An aspartate stands out, charged among largely hydrophobic neighbours, at this site on the PTS system N-acetylglucosamine-specific IIA component (Glc family) from Micrococcales.

Target sequence: MQVTIGSPLAGVVVPLATVPDPVFAQEIVGPGVAVEPEGSDPVVVCAPVSGRVASLFPHAFAIQIPEGQTVLVHLGIDTVRLDGHGFDLQVAVGDVVEAGAPLIVWDASVTRAEGLATVCPVVALQGDPAHVGAAIPLGSSVTVGEPIVTWSLPSTRTTAESPHR

Starting 88-residue minibinder: GLKMKEEELRELAKELLGDEEEAKEVVEEVKKDARKYGVDEEIALKAMIYILKKAKEYKLKNIREFLENIEKKVEEMPILYKMVGSVQ

Predicted starting complex, target first:
Amino acid sequence: MQVTIGSPLAGVVVPLATVPDPVFAQEIVGPGVAVEPEGSDPVVVCAPVSGRVASLFPHAFAIQIPEGQTVLVHLGIDTVRLDGHGFDLQVAVGDVVEAGAPLIVWDASVTRAEGLATVCPVVALQGDPAHVGAAIPLGSSVTVGEPIVTWSLPSTRTTAESPHR
Amino acid sequence: GLKMKEEELRELAKELLGDEEEAKEVVEEVKKDARKYGVDEEIALKAMIYILKKAKEYKLKNIREFLENIEKKVEEMPILYKMVGSVQ
């Protein structure tokens, strides 16, 4: 089974490795891409997949798909330091959302005024890098919902040596 | 100080692992890696605290496997703790 992760915002898709936080750049919490916002503020940040809001902060959220995998979106870097300023939540933890549903309205000018990066990691949490790839050339401009990452989910029957799930 | 960071890491690791002895092992392994690779012990402890706070915040599953993967990354890139811990 393949999961398609859509862009949560309009912007430019960039390599995760270029994000100025080694927890993301070194894929410590998982592989993926990042999106640099492009266009006017406020940015309406939308669900990258259909699922349940598993965690939610002003500056970040994770959506768990029915199969159990989780997609994390983090808005800017070190933006926890803004203490919610510039972020307006549209949903709550536990809500079921469809891909493209508005989740956070983000005035990224507040982030930039504090000298913080606005690039947004989009991460397949704890995903196997061999099964996660960019769905579009890096450097591409995207709108909300355009595929940016594909995630191939494991099968219970077929692996090289150990098919247990 | 250094003792405070050791205690902070141990408590966080215990919360995530549910096991006091494994939590102590996490602290000792970070210190051992810091000495092995010439990284300031407090910086390495800060790095692991930050990493585990992210694991908790993002509700990562299978924390033992996560820690094993971090150890592998540190072996491949010994400066990783300095990269993460110097920002904190």

The binder's third helix runs from that aspartate, target D21, to target F57, while its fourth and fifth helices cover target P22, Q26 and I28. All structures and outcomes here come from computation, not experiment. Each design mutates the best so far, the template.

With K54→Y/V84→I, the modelled complex seems far more loosely bound. In the template, binder K54 on helix 3 grazes target V23 and H74, and V84 on helix 5 grazes target P22 and V23. Larger side chains might fill these gaps, but the variant has no reliable placement, so contacts cannot explain the loss.

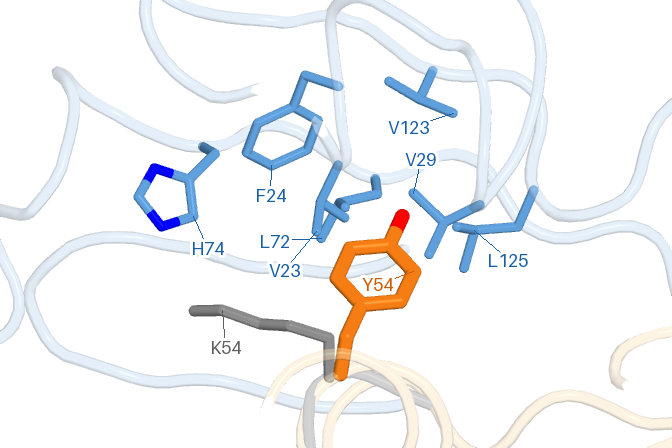
K54→Y overlaid on the template pose near target V23, F24 and H74, with the old side chain gray, the new orange and the target blue. These views use one predicted model apiece and draw its polar contacts as dashes; the text goes by what most predictions agree on, which may be fewer bonds.

Versus the template, L60→R/L80→Y is predicted to be the weaker binder. Binder L60, in a loop, rests against target V29, L125 and Q126, and L80 on helix 5 against target Q26 and I28. The new pose is uncertain; charge or extra bulk may suit these partly hydrophobic surfaces poorly.

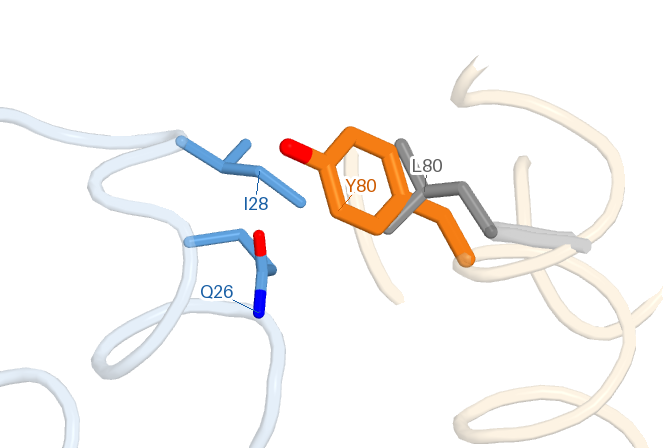
L80→Y overlaid on the template pose beside target Q26 and I28.

After Y50→K/K54→Y, the binder is expected to bind tighter. On helix 3, K50 replaces tyrosine's hydrogen bond to target D21 with a salt bridge and still touches target V23. Y54 also hydrogen-bonds to D21 and lays its ring against target V23 and F24. Elsewhere, binder Y58 gains target F57 and A60, while binder F66 loses target V29. Giving the carboxylate both a positive charge and a hydroxyl partner plausibly helps. This design becomes the template.

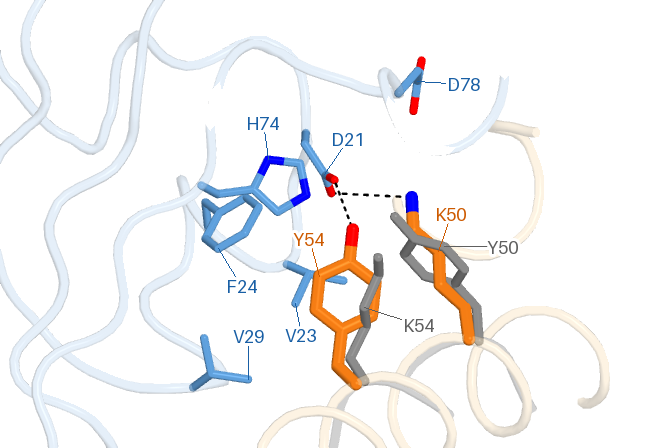
Y50→K/K54→Y with target D21, V23 and F24.

When Y58→S/M83→R is modelled, the complex is strongly destabilized. Binder Y58 on helix 3 covers target F57, A60 and L72, and M83 on helix 5 lies against target P22 and Q26. No dependable pose emerges. Serine removes a broad aromatic surface and arginine brings charge to a packing contact, so either could be responsible.

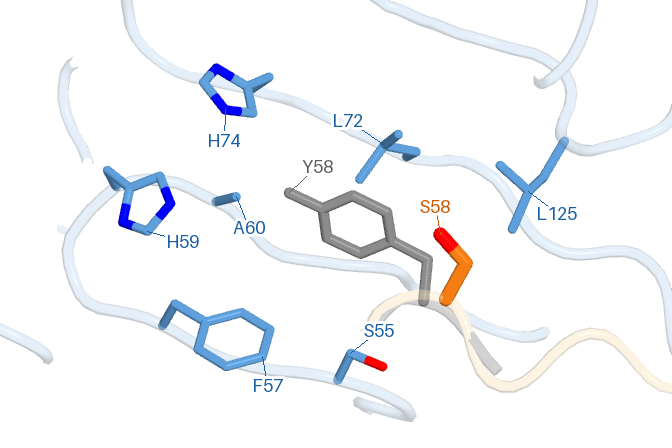
Y58→S overlaid on the template pose among target F57, A60 and L72.

With K50→N/M83→N, the predicted complex seems much looser, and its arrangement is unresolved. Short, neutral asparagine cannot reproduce the salt bridge to target D21, and it offers target P22 less nonpolar surface than methionine does.

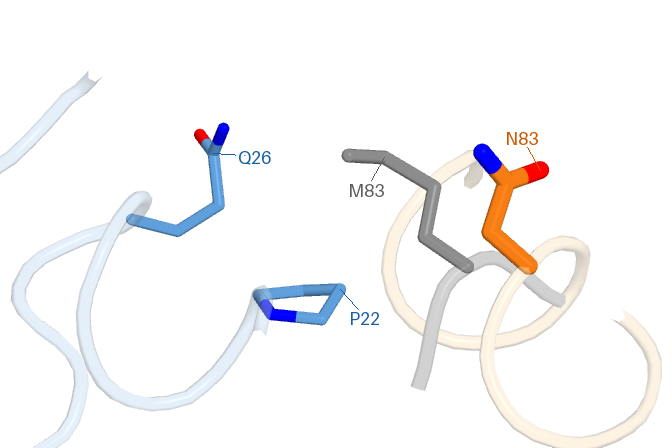
M83→N overlaid on the template pose beside target P22 and Q26.

Against the template, L60→I/M83→A is computed to be a far weaker binder, with no trustworthy pose. Isoleucine branches nearer the backbone than leucine, which may disturb the loop's fit against target L125 and Q126. Alanine probably falls short of target P22 and Q26.

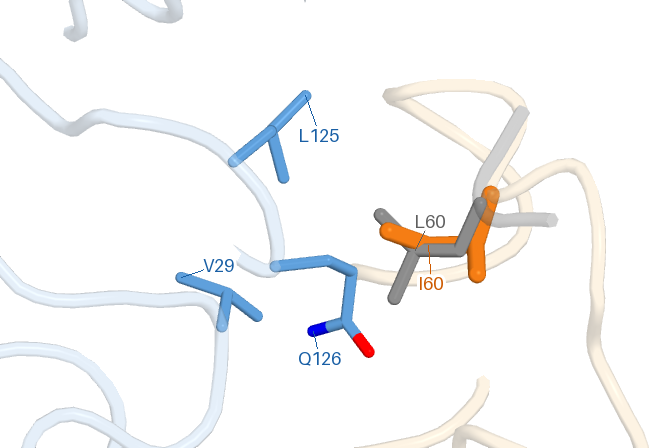
L60→I with target V29, L125 and Q126.

After L60→F/L80→T, predicted binding is about as before. Binder F60 keeps target L125 and Q126 and adds V29, whereas T80 loses target Q26 and only brushes I28. Binder Y54 and Y58 also pick up target V29 and S55, respectively. Gains and losses may cancel, and neither mutation is kept.

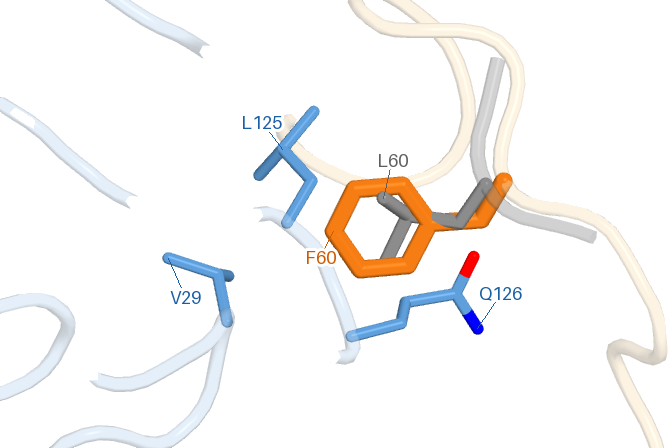
L60→F with target V29, L125 and Q126.

Modelling E57→S/F66→L greatly destabilizes the complex. Binder E57 on helix 3 leans on target F57 and hydrogen-bonds through its backbone to target S55, while F66 on helix 4 meets target I28. The variant cannot be placed reliably, but both replacements are smaller, suggesting lost packing.

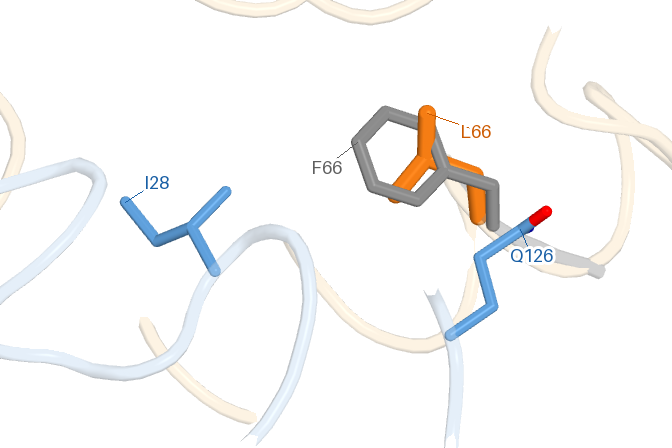
F66→L overlaid on the template pose near target I28 and Q126.

With I51→H/E57→F, the computed complex seems far less tightly bound. Binder I51 on helix 3 makes a hydrophobic contact with target I28, which the more polar histidine may serve poorly. Phenylalanine could in principle stack on target F57, but without a credible pose neither mutation can be judged separately.

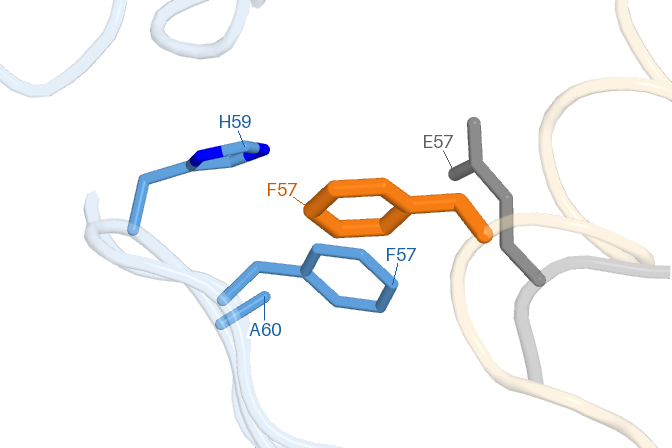
Binder E57→F with target F57, H59 and A60.

Versus the template, Y58→F/V84→I is predicted to be much the stronger binder. Binder F58 keeps target A60 and L72, though not F57 in this model, and I84 extends valine's contact with target V23 to P22. Shedding a hydroxyl in nonpolar surroundings and adding a carbon at the edge could both help. Both mutations enter the template. Notice that it now holds Y54 and I84, the pair that fared badly in the starting sequence: their effect evidently depends on the residues around them.

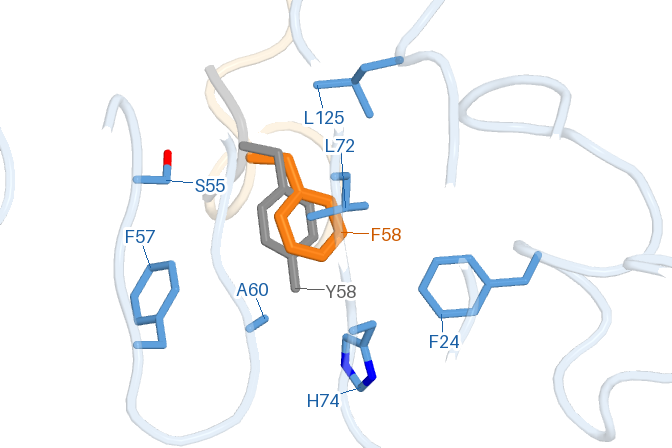
Y58→F among target F24, F57, A60 and L72.

After Y54→H/L60→M, the binder is expected to bind far more loosely, and it adopts a different pose. Y54 engages target D21, V23 and F24, but H54 merely skims target I28. M60 leaves target L125 and Q126 for a glancing touch on Q26. Histidine may be too short to combine tyrosine's hydrogen bond with its packing.

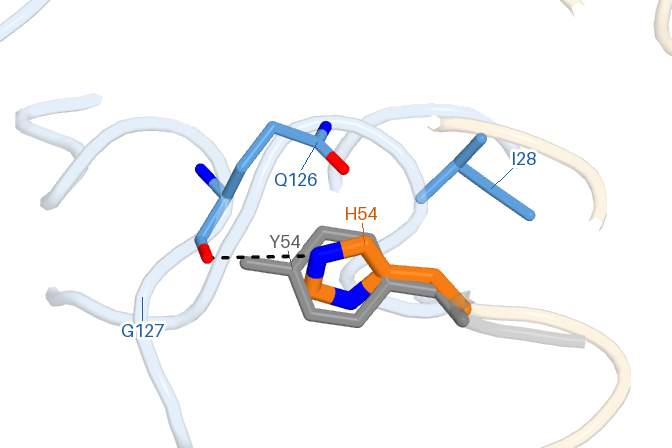
Y54→H near target I28 and Q126, with the template binder overlaid on the new pose.

When F66→L/K73→P is modelled, the complex is severely destabilized. On helix 4, K73 hydrogen-bonds to the backbone of target Q26 and lies along I28. P73 makes no lasting contact, and L66 scarcely reaches I28. Binder M77 and L80 also lose target Q26, and binder K59 loses its hydrogen bond to the backbone of target A54. Proline may distort the helix and so spread the damage.

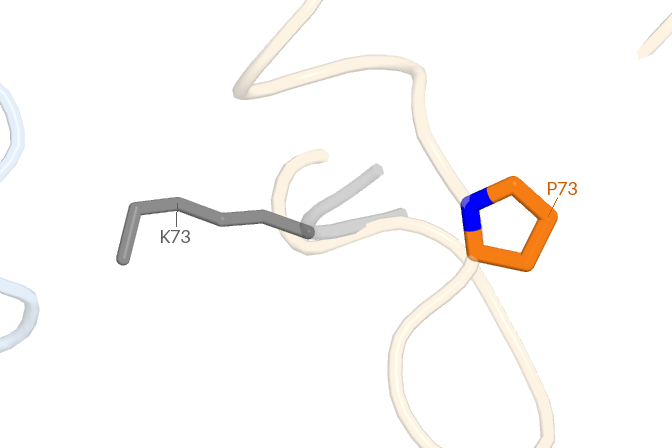
K73→P with the template binder overlaid on the new pose and no target residue near enough to draw.

With Y54→E/L60→F, the modelled complex seems much more loosely bound and has no settled pose. F60 was tolerated earlier in another combination, so suspicion falls on glutamate. It removes the ring covering target V23 and F24 and would put a negative charge beside target D21.

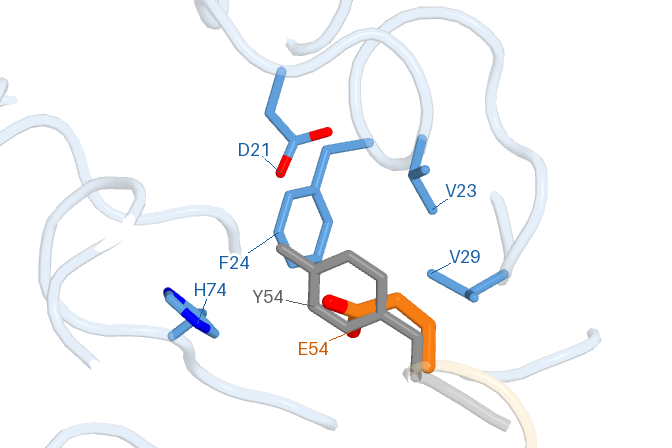
Y54→E overlaid on the template pose near target D21, V23 and F24.

Compared with the template, K50→F/Y54→H is predicted to be the far weaker binder. Both partners of target D21 change at once: phenylalanine cannot form a salt bridge, and histidine lacks tyrosine's reach. That is a plausible cause, although the new contacts cannot be established.

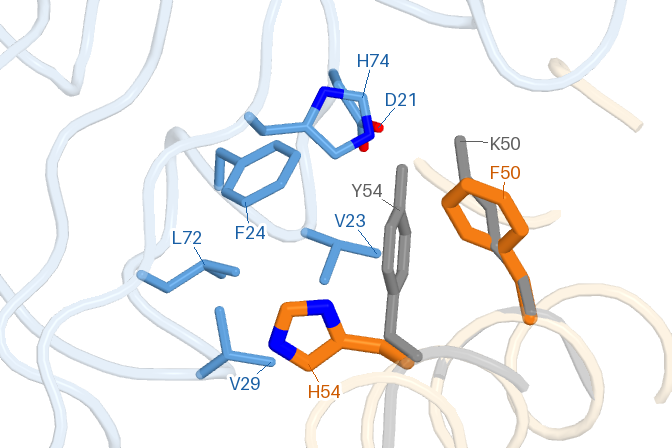
K50→F/Y54→H overlaid on the template pose near target D21, V23 and F24.

After E57→M/M77→V, the binder is predicted to bind tighter. Binder E57 touches only target F57 in this template, while M57 lies against both F57 and H59, as suits a flexible nonpolar side chain beside two rings. Its backbone hydrogen-bonds to target S55, as glutamate's did in an earlier template. The binder's loop residue 77 largely withdraws from target Q26, K73 shifts its packing from target I28 to Q26, and K59 loses its bond to target A54. Methionine's packing may outweigh these losses, and both mutations are carried forward.

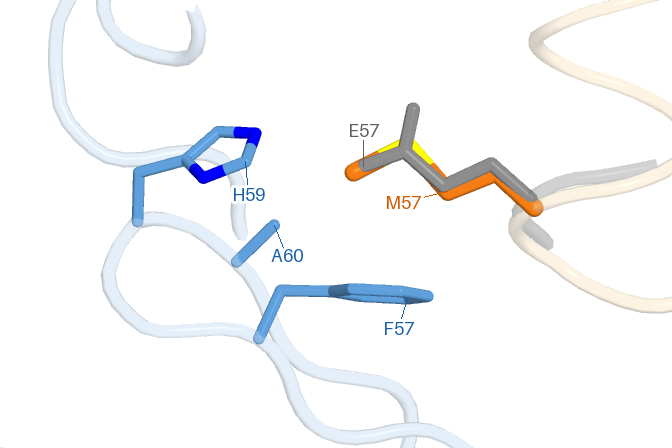
Binder E57→M with target F57, H59 and A60.

Modelling M57→K/M83→L strongly destabilizes the complex and changes its pose. Binder K57 holds none of methionine's contacts, and residue 83 moves from target P22 and Q26 to target S55, F57, F61 and L72. Lysine may suit the aromatic patch poorly, or leucine may fit badly by target P22. New contacts in a displaced binder need not mean a better interface.

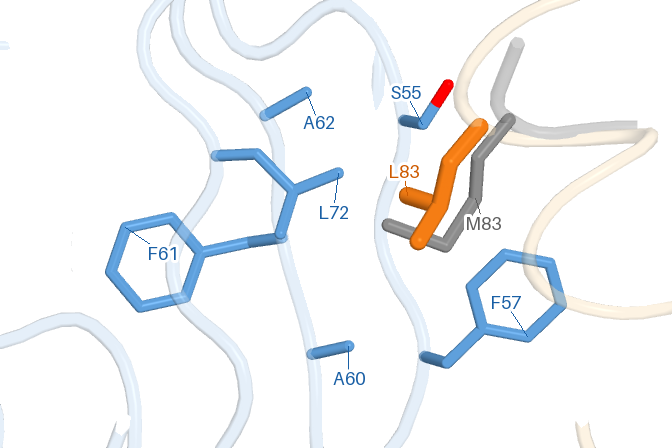
M83→L near target S55, F57, F61 and L72, with the template binder overlaid on the new pose.

The best design carries Y50→K/K54→Y/E57→M/Y58→F/M77→V/V84→I. It is predicted to bind far better than the start, with a confidently modelled interface.

Final sequence: GLKMKEEELRELAKELLGDEEEAKEVVEEVKKDARKYGVDEEIALKAMIKILKYAKMFKLKNIREFLENIEKKVEEVPILYKMIGSVQ

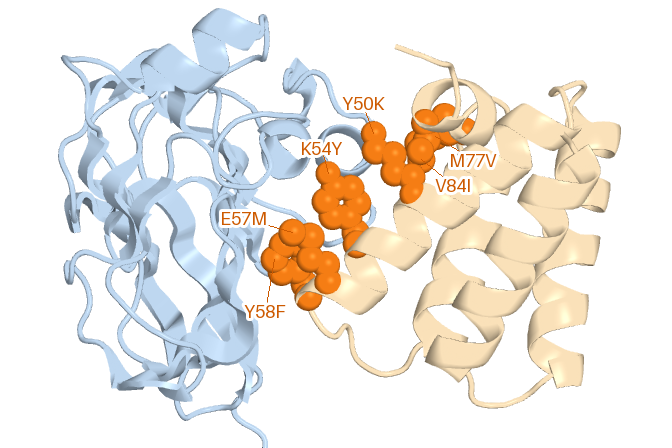
The final complex, with the target pale blue, the binder pale orange and the mutated side chains as orange spheres.

Against this target, the predictions favor a polar anchor set within hydrophobic packing, though paired mutations leave each residue's share an inference. On binder helix 3, lysine at 50 and tyrosine at 54 jointly hold target D21 while covering V23 and F24. Further along, flexible methionine at 57 and aromatic phenylalanine at 58 suit target F57, H59, A60 and L72.

Around this core, the models favor hydrophobic binder residues I51, F66, I70 and L80 enclosing target I28, with binder K73 bonding to the backbone of target Q26. Leucine, or perhaps phenylalanine, at 60 suits target L125 and Q126, and methionine at 83 with isoleucine at 84 covers target P22 and V23. The predictions disfavor designs that strip target D21 of its partners or face it with an acid, put proline in helix 4, or replace binder M83, and most that shrink or charge the packing side chains.